Engineer: The binder, a nanobody, covers a patch of helices and loops, including both chain ends, on the citrate lyase acyl carrier protein from Sporomusaceae.

The target is: MVLQTTAQAGTLESSDVMITVSPLPAGSGVEMELTSVVMKQYGEQIRSLMLEMLQEAQLTDVKLLVNDRGALECTLRARLTTALRRSCDEA

The starting nanobody is: QVQLQESGGGSVQAGGSLRLSCVASGSPISDLFTDWYRQAPGKQRELVAGISLSGNTNYGDFVKGRFTISRDNAKNTVYLQMDSLKPEDTAVYYCAALSLSSEDSARRYWGHGTQVTVSS

Structure prediction before any mutation:
């Protein structure tokens, strides 16, 4: 299963994250754009988490836009999982 | 933890048919994105067919209407009906499942594969 369409989850409210996933052509790998209100402190951790989740799902050729407003790790996981599910299930 | 077990592979002459089965355990099949992949010697693994949570199906271009994916939620099983088989379809066929339901983490699971051999 690969991503079928652009999909999104979350909000730009405080302590939330907006995550957008889009399919890329075969062989593109993962492209990520990360913006965060805590970029200096936690940017590397957020990036690593997003990449680890995609690796565990064996999903590649994904453009990932992450606009973080101070989300906890559990919120980051939940929003990425929801965005991926929406992308994979609907055309 | 999801486990997948394929069956139904074997040898068949060109033009023949086979039906592959994949029984899932550890999760309802209705909660999984399920796929069939194949890998021929010296080639990369390629998608054959997939079925989404909502039941939407997709197929690799080489299938050209010859194969059909389906599932039976009561038996926790996904099927691949393969008709009009060609020697080029000779490969190991793998069942795969992608879990994207919150508490399971995003994760892909694989079966052990079943051999399909199509002779001229």
């Amino acid at each position: 299963m690969v991503l079928q369409t652009t999909a999104q989850a979350g909000t730009l409210e405080s302590s939330d994250v907006m995550i957008t996933v889009s399919p890329l052509p075969a062989g593109s790998g993962v492209e990520m754009e990360l913006t965060s209100v805590v970029m200096k402190q936690y940017g590397e951790q957020i990036r690593s988490l997003m990449l680890e989740m995609l690796q565990e799902a064996q999903l590649t050729d994904v453009k990932l836009l992450v606009n973080d407003r101070g989300a906890l790790e559990c919120t980051l996981r939940a929003r990425l999982t929801t965005a991926l599910r929406r992308s994979c299930d609907e055309a | 933890q999801v486990q997948l077990q394929e069956s139904g592979g074997g040898s068949v002459q060109a033009g023949g048919s086979l039906r592959l089965s994949c029984v899932a355990s550890g999760s309802p099949i209705s909660d999984l994105f399920t796929d069939w992949y194949r890998q021929a010697p010296g080639k990369q693994r390629e998608l054959v067919a997939g079925i989404s949570l909502s039941g939407n199906t997709n197929y690799g271009d080489f299938v050209k209407g010859r194969f059909t994916i389906s599932r039976d939620n009561a038996k926790n099983t996904v099927y691949l009906q393969m008709d009009s088989l060609k020697p080029e379809d000779t490969a190991v066929y793998y069942c795969a499942a992608l879990s994207l339901s919150s508490e399971d983490s995003a994760r892909r699971y694989w079966g052990h594969g079943t051999q399909v051999t199509v002779s001229s």

What holds them together?

Analyst: Every structure and outcome here is a computed prediction, with no laboratory measurement behind it. Numbering each chain sequentially, the binder's CDR1 meets target M1 and the stretch from R85 to D89. CDR2 hydrogen-bonds to D89, and CDR3 reaches around target A57 and L84.

Engineer: The first round is N58Y+L98F. Binder N58 grazes target M1, while L98 rests against M1, A57 and L59. What happens?

Analyst: The modelled interface deteriorates sharply, leaving no reliable pose. Phenylalanine may crowd the leucine's niche, but neither mutation is tested alone.

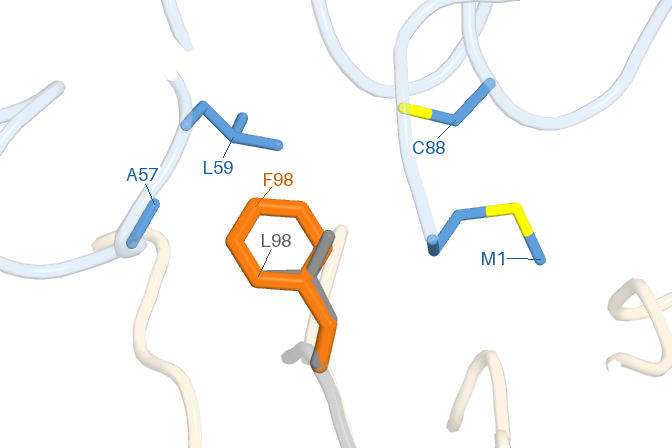
L98F is overlaid on the earlier pose near M1, A57 and L59, with the old side chain gray, the new orange and target residues blue. Each close-up shows one of several predicted models, with close polar atoms joined by dashes; only those that persist from model to model count as bonds in the text.

Engineer: What about F33I+S54E+S101Q? Binder F33 lies against target M1, R85, C88 and D89, S54 hydrogen-bonds to D89, and S101 skims T81 and R85.

Analyst: There is a large deterioration, and the binder cannot be placed with confidence. Glutamate beside acidic D89 could be repelled, and losing the aromatic ring may also cost packing.

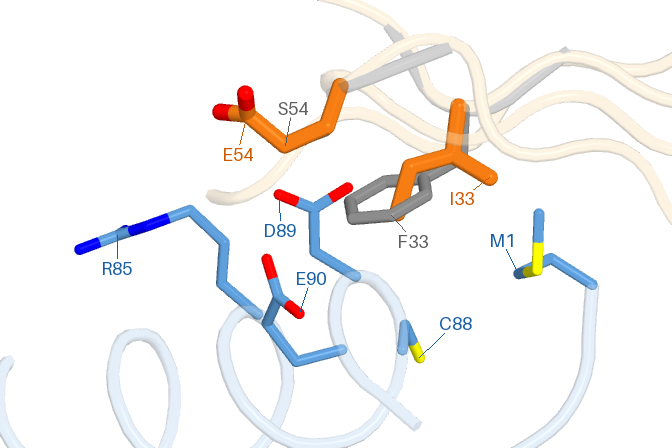
F33I+S54E is laid onto the earlier pose beside target M1, R85, C88 and D89.

Engineer: Next is D35N+S52T+A106S. Binder D35 hydrogen-bonds to target M1's backbone and S52 to D89, while A106 just reaches M53, E56 and A57.

Analyst: Conservative as these look, the modelled interface deteriorates badly, with no dependable pose. Aspartate's charge may suit the target's amino terminus, though any of the three could be responsible.

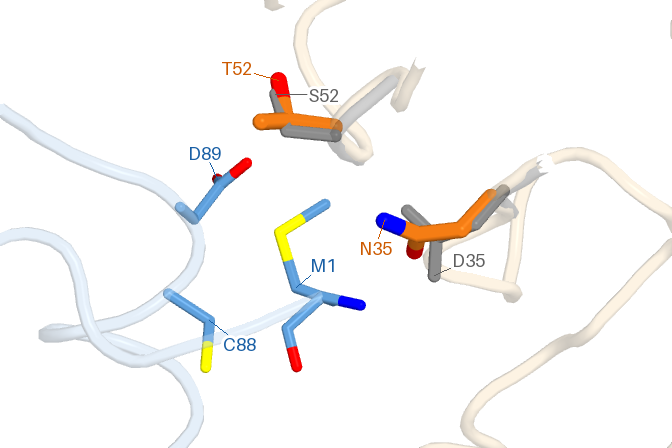
D35N+S52T is superimposed on the earlier pose near target M1, C88 and D89.

Engineer: And R108S? Binder R108 hydrogen-bonds to the backbones of target M1 and A57, leans on Q58, and pairs backbone to backbone with E56.

Analyst: This alone makes the modelled interface deteriorate severely, and the pose becomes uncertain. Serine is presumably too short to bridge M1 and A57. The starting design remains the baseline.

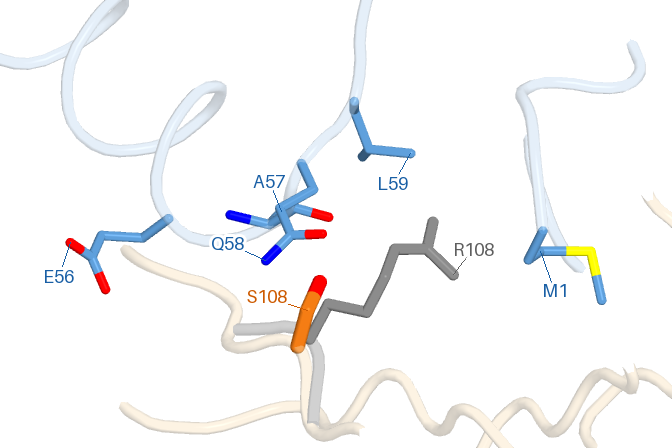
R108S is overlaid on the earlier pose near target M1, E56, A57 and Q58.

Engineer: How does A106V fare, given that alanine's faint contact with target M53, E56 and A57?

Analyst: The modelled interface improves, and A106V enters the baseline. Valine settles against target A57 and T81, and binder E103 gains contact with R77 and A78. A somewhat larger hydrophobic group probably fills space that alanine leaves open.

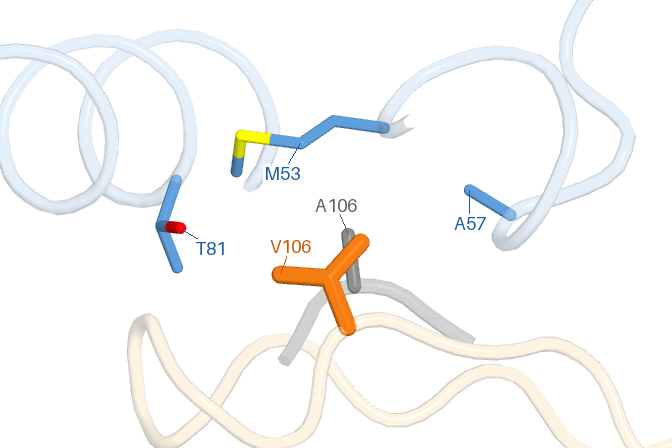
A106V appears with target M53, A57 and T81.

Engineer: Now take L53I+N58K+S102D. Binder L53 touches target R85 and bonds through its backbone to D89. N58 only brushes Q4, as S102 does T81.

Analyst: All three join the baseline, because the modelled interface improves. K58 lies against target Q4 and hydrogen-bonds to it, while I53 and D102 make only light contact. Lysine's longer reach is a plausible reason, though its effect is not isolated.

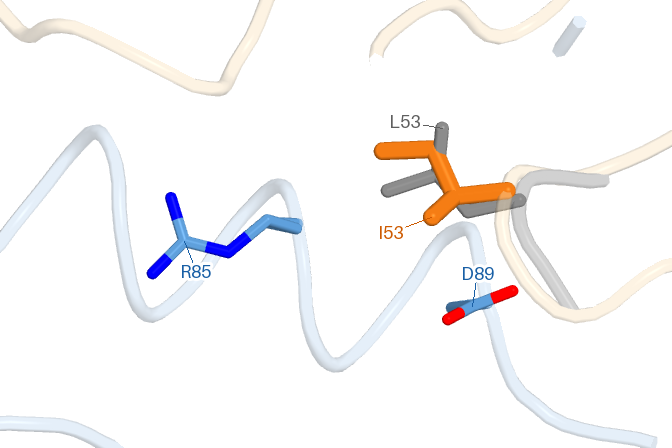
L53I is shown beside target R85 and D89.

Engineer: F33Y adds a hydroxyl to the binder ring that sits among target M1, R85, C88 and D89. What follows?

Analyst: The modelled interface deteriorates greatly. Tyrosine gains a hydrogen bond to D89 but loses R85, and binder N56, L98 and L100 lose their respective contacts with target A91, L59 and C88. Accommodating the hydroxyl seems to disturb the surrounding fit.

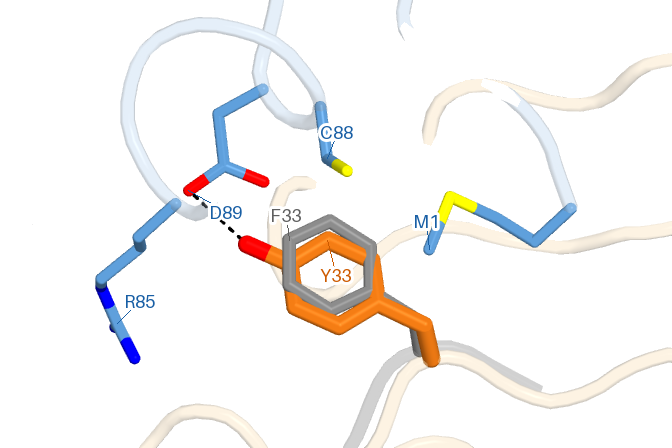
F33Y is drawn among target M1, R85, C88 and D89.

Engineer: What of S54T+D104L? Binder S54 hydrogen-bonds to target D89 through both backbone and side chain, and D104 grazes R77.

Analyst: The deterioration is steep. T54 keeps the side-chain bond but loses the backbone one, L104 finds no lasting partner, and binder N56 leaves target A91. Threonine's methyl may distort the loop, or the negative charge near R77 may matter.

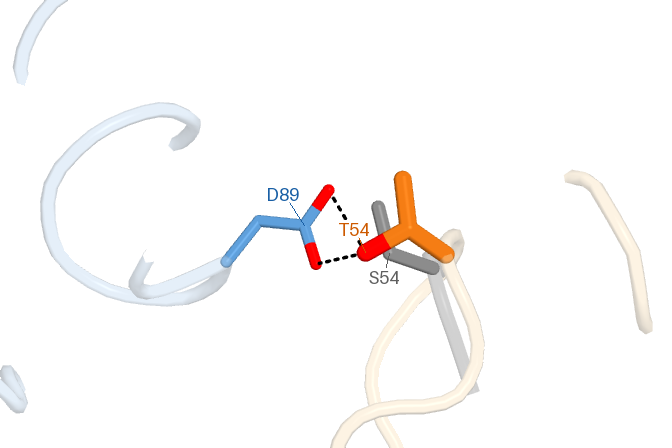
S54T is shown next to target D89.

Engineer: Then comes N56L+L98F. Binder N56 hydrogen-bonds to target D89's backbone and touches A91, while L98 meets A57 and L59.

Analyst: The modelled interface deteriorates heavily, and no trustworthy pose emerges. Leucine's side chain cannot make asparagine's hydrogen bond. L98F is also suspect after the first round, but again has company.

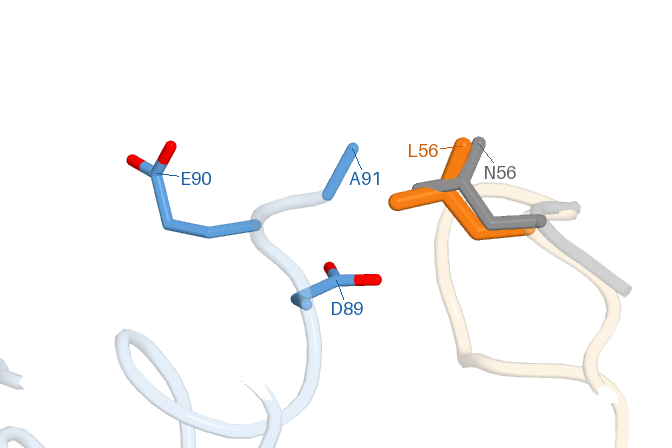
N56L appears near target D89, E90 and A91.

Engineer: R108Q puts another polar side chain where the binder's arginine links target M1, A57 and Q58. How does it compare?

Analyst: Compared with the baseline, the modelled interface deteriorates drastically, with placement unresolved. Glutamine can donate hydrogen bonds, so arginine's length or charge is probably needed too.

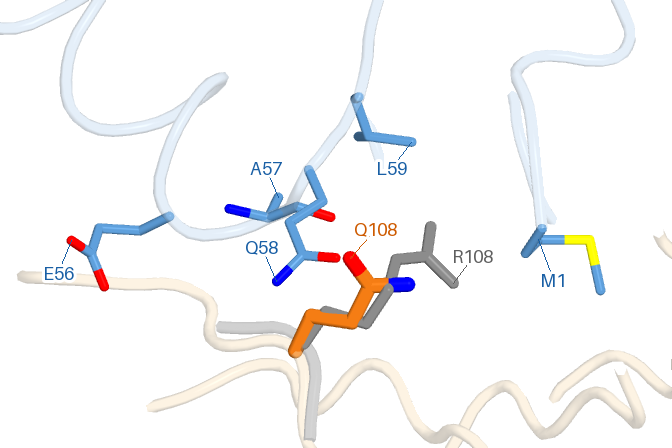
R108Q is laid onto the earlier pose near target M1, A57 and Q58.

Engineer: Its neighbour, binder R107, forms a salt bridge with target E56. What does R107L do?

Analyst: It brings a large deterioration. Leucine still touches E56, but the salt bridge is gone, and binder L100 loses target C88. Nonpolar contact is apparently a poor substitute for pairing charges here.

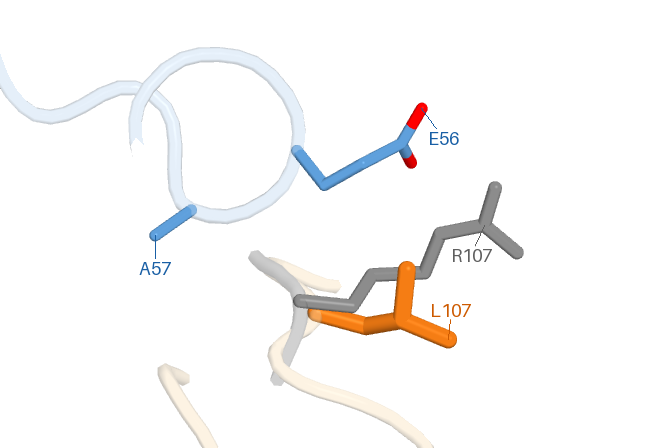
R107L is drawn with target E56 and A57.

Engineer: In T57I+S105G, neither original binder residue has a consistent contact with the target. What is the outcome?

Analyst: The modelled interface improves, and both are carried forward. Neither new residue makes steady contact, and binder L98 loses target L59, so the contacts do not explain the gain.

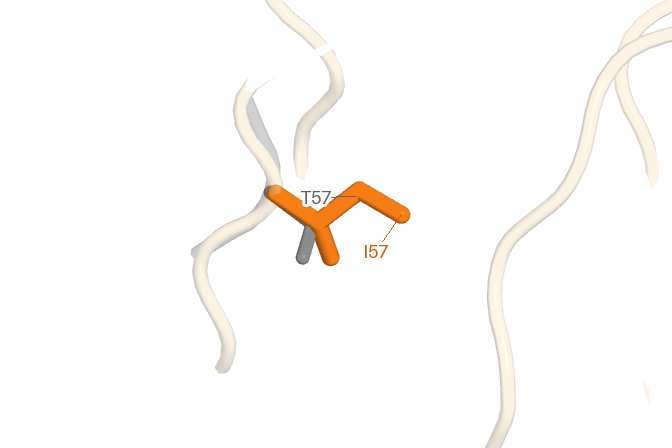
T57I is shown with no target residue close enough to draw.

Engineer: What about F33L, replacing the ring against target M1, R85, C88 and D89?

Analyst: The modelled interface deteriorates. Leucine keeps M1 and C88 but gives up R85 and D89. Since tyrosine also loses R85, phenylalanine's particular shape seems best suited to spanning this site.

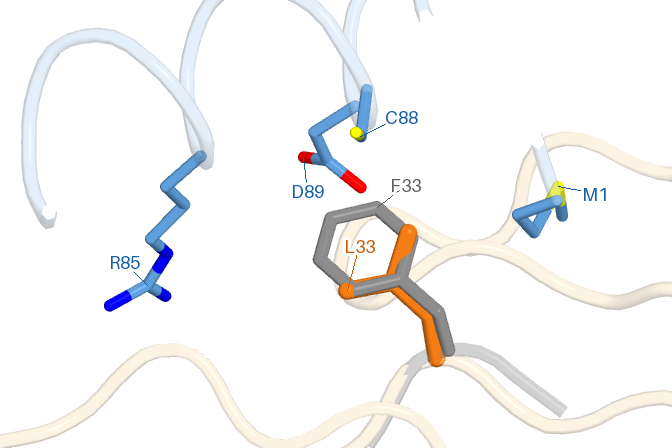
F33L appears among target M1, R85, C88 and D89.

Engineer: In the baseline, binder V106 now nestles against target M53 and T81. How does V106R go?

Analyst: Here the modelled interface deteriorates sharply. Arginine hydrogen-bonds to T81 but presses against target R77, a like charge. Binder I53 and L100 lose their backbone bonds to D89 and R85, and N56 loses A91. Repulsion and bulk probably outweigh the new bond.

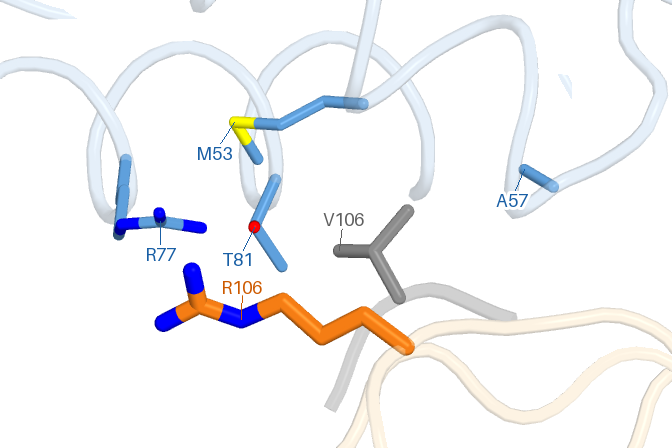
V106R is shown with target M53, A57, R77 and T81.

Engineer: Consider I53L+R108A. Binder I53 now touches target R85 and bonds through its backbone to D89, while R108 engages M1, E56, A57 and Q58.

Analyst: A major deterioration follows, and the pose moves. L53 keeps R85 but loses the D89 bond, and A108 merely grazes E56. Earlier baselines tolerate L53, making the arginine's removal the likelier cause.

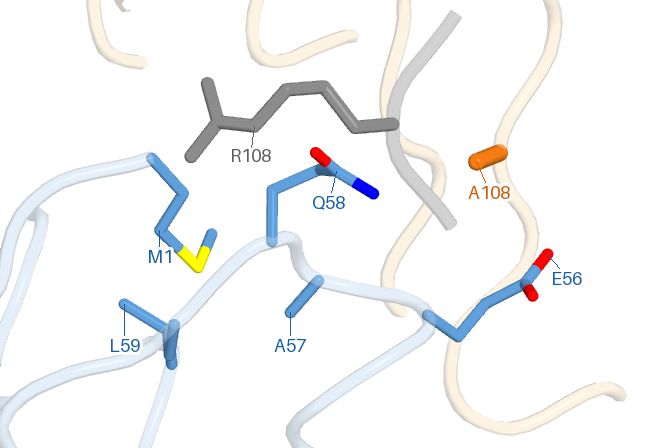
R108A is drawn near target M1, E56, A57 and Q58.

Engineer: And F33L+I53L+R108N? Binder F33 and I53 both meet target R85 and D89, and R108 bridges M1 and A57.

Analyst: The modelled interface deteriorates severely, with no credible pose. F33L is already unfavorable alone, and asparagine probably lacks arginine's reach.

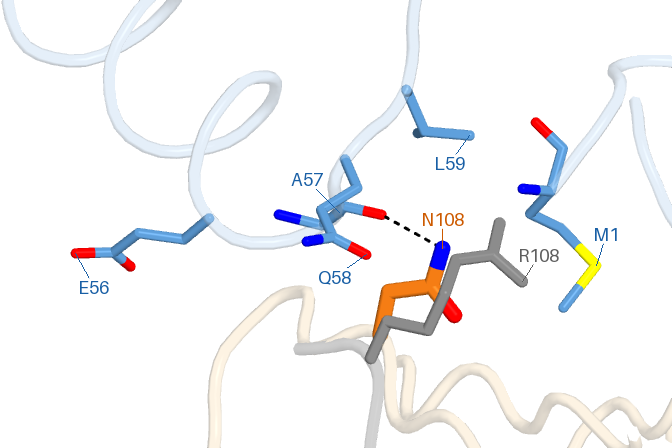
R108N appears beside target M1, E56, A57 and Q58.

Engineer: I53R+V106Q+R108Y changes the binder residues facing target R85 and D89, M53 and T81, and M1 and A57, respectively. What results?

Analyst: The deterioration is large, and the binder's position is uncertain. Arginine near R85, a polar group in valine's niche and the loss of R108 could each contribute.

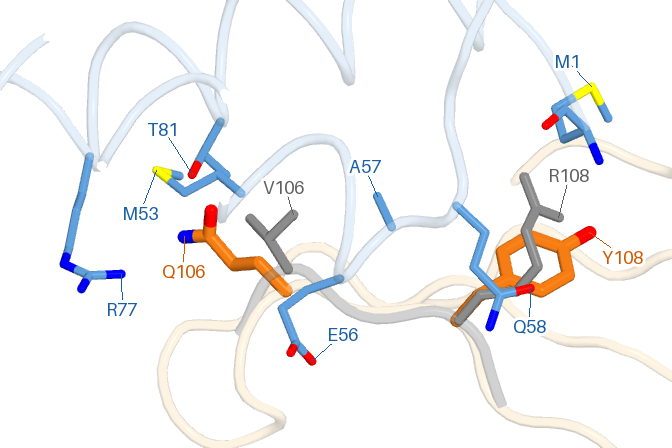
V106Q+R108Y is overlaid on the earlier pose near target M1, M53, A57 and T81.

Engineer: How about F33V+D35V+R107N? Binder F33 and D35 both contact target M1, and R107 pairs with E56.

Analyst: The modelled interface deteriorates greatly, leaving no pose to trust. Ring packing, a hydrogen bond and a salt bridge are presumably sacrificed together, and their shares cannot be separated.

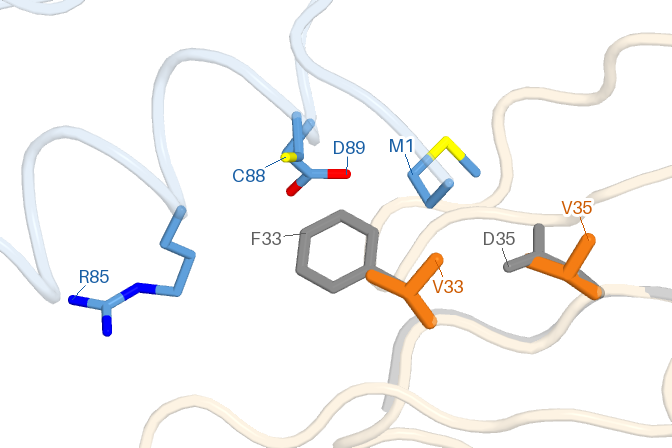
F33V+D35V is superimposed on the earlier pose by target M1, R85, C88 and D89.

Engineer: What happens with S52Y+N56Y+R108T? Binder S52 and N56 hydrogen-bond to target D89, and R108 to M1, E56 and A57.

Analyst: By a wide margin the modelled interface deteriorates, and no firm placement remains. The tyrosines may crowd D89, although losing R108 could be enough.

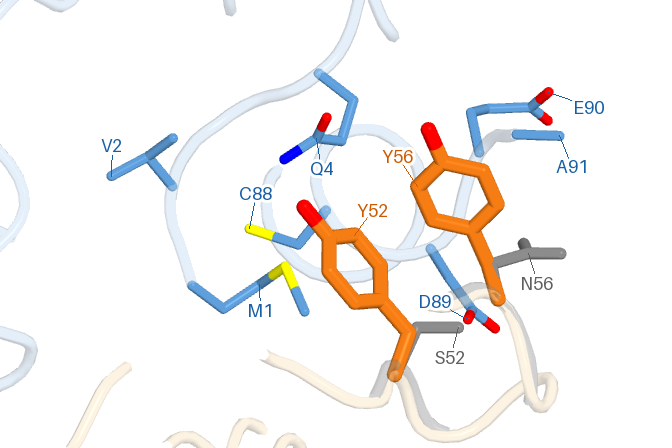
S52Y+N56Y is laid onto the earlier pose near target M1, Q4, D89 and A91.

Engineer: Which design comes out best?

Analyst: It carries L53I+T57I+N58K+S102D+S105G+A106V. Its modelled interface improves greatly on the start and is predicted with confidence.

Its sequence is: QVQLQESGGGSVQAGGSLRLSCVASGSPISDLFTDWYRQAPGKQRELVAGISISGNIKYGDFVKGRFTISRDNAKNTVYLQMDSLKPEDTAVYYCAALSLSDEDGVRRYWGHGTQVTVSS

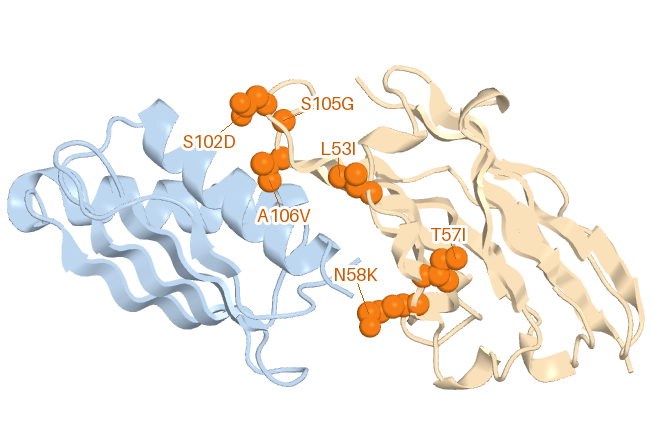
The final complex shows the target pale blue, the binder pale orange and the mutated side chains as orange spheres.

Engineer: So what does this target want from a binder?

Analyst: The predictions favor arginine at binder position 108 to reach the backbones of target M1 and A57, another at 107 to pair with E56, and phenylalanine at 33 to span M1, R85, C88 and D89. At 106 they prefer valine, a compact hydrophobic group against M53 and T81.

The best design also keeps small polar S52, S54 and N56 around target D89, D35 and Y37 bonding to M1, K58 at Q4, W110 at Q58, and leucines 98 and 100 against the helices. None of these is tested alone, so their individual importance is less certain.

The predictions argue against replacing either arginine, altering the ring at 33, or putting a long, positive side chain beside target R77. More tentatively, they disfavor extra bulk at binder position 98 and bulky or acidic groups around target D89.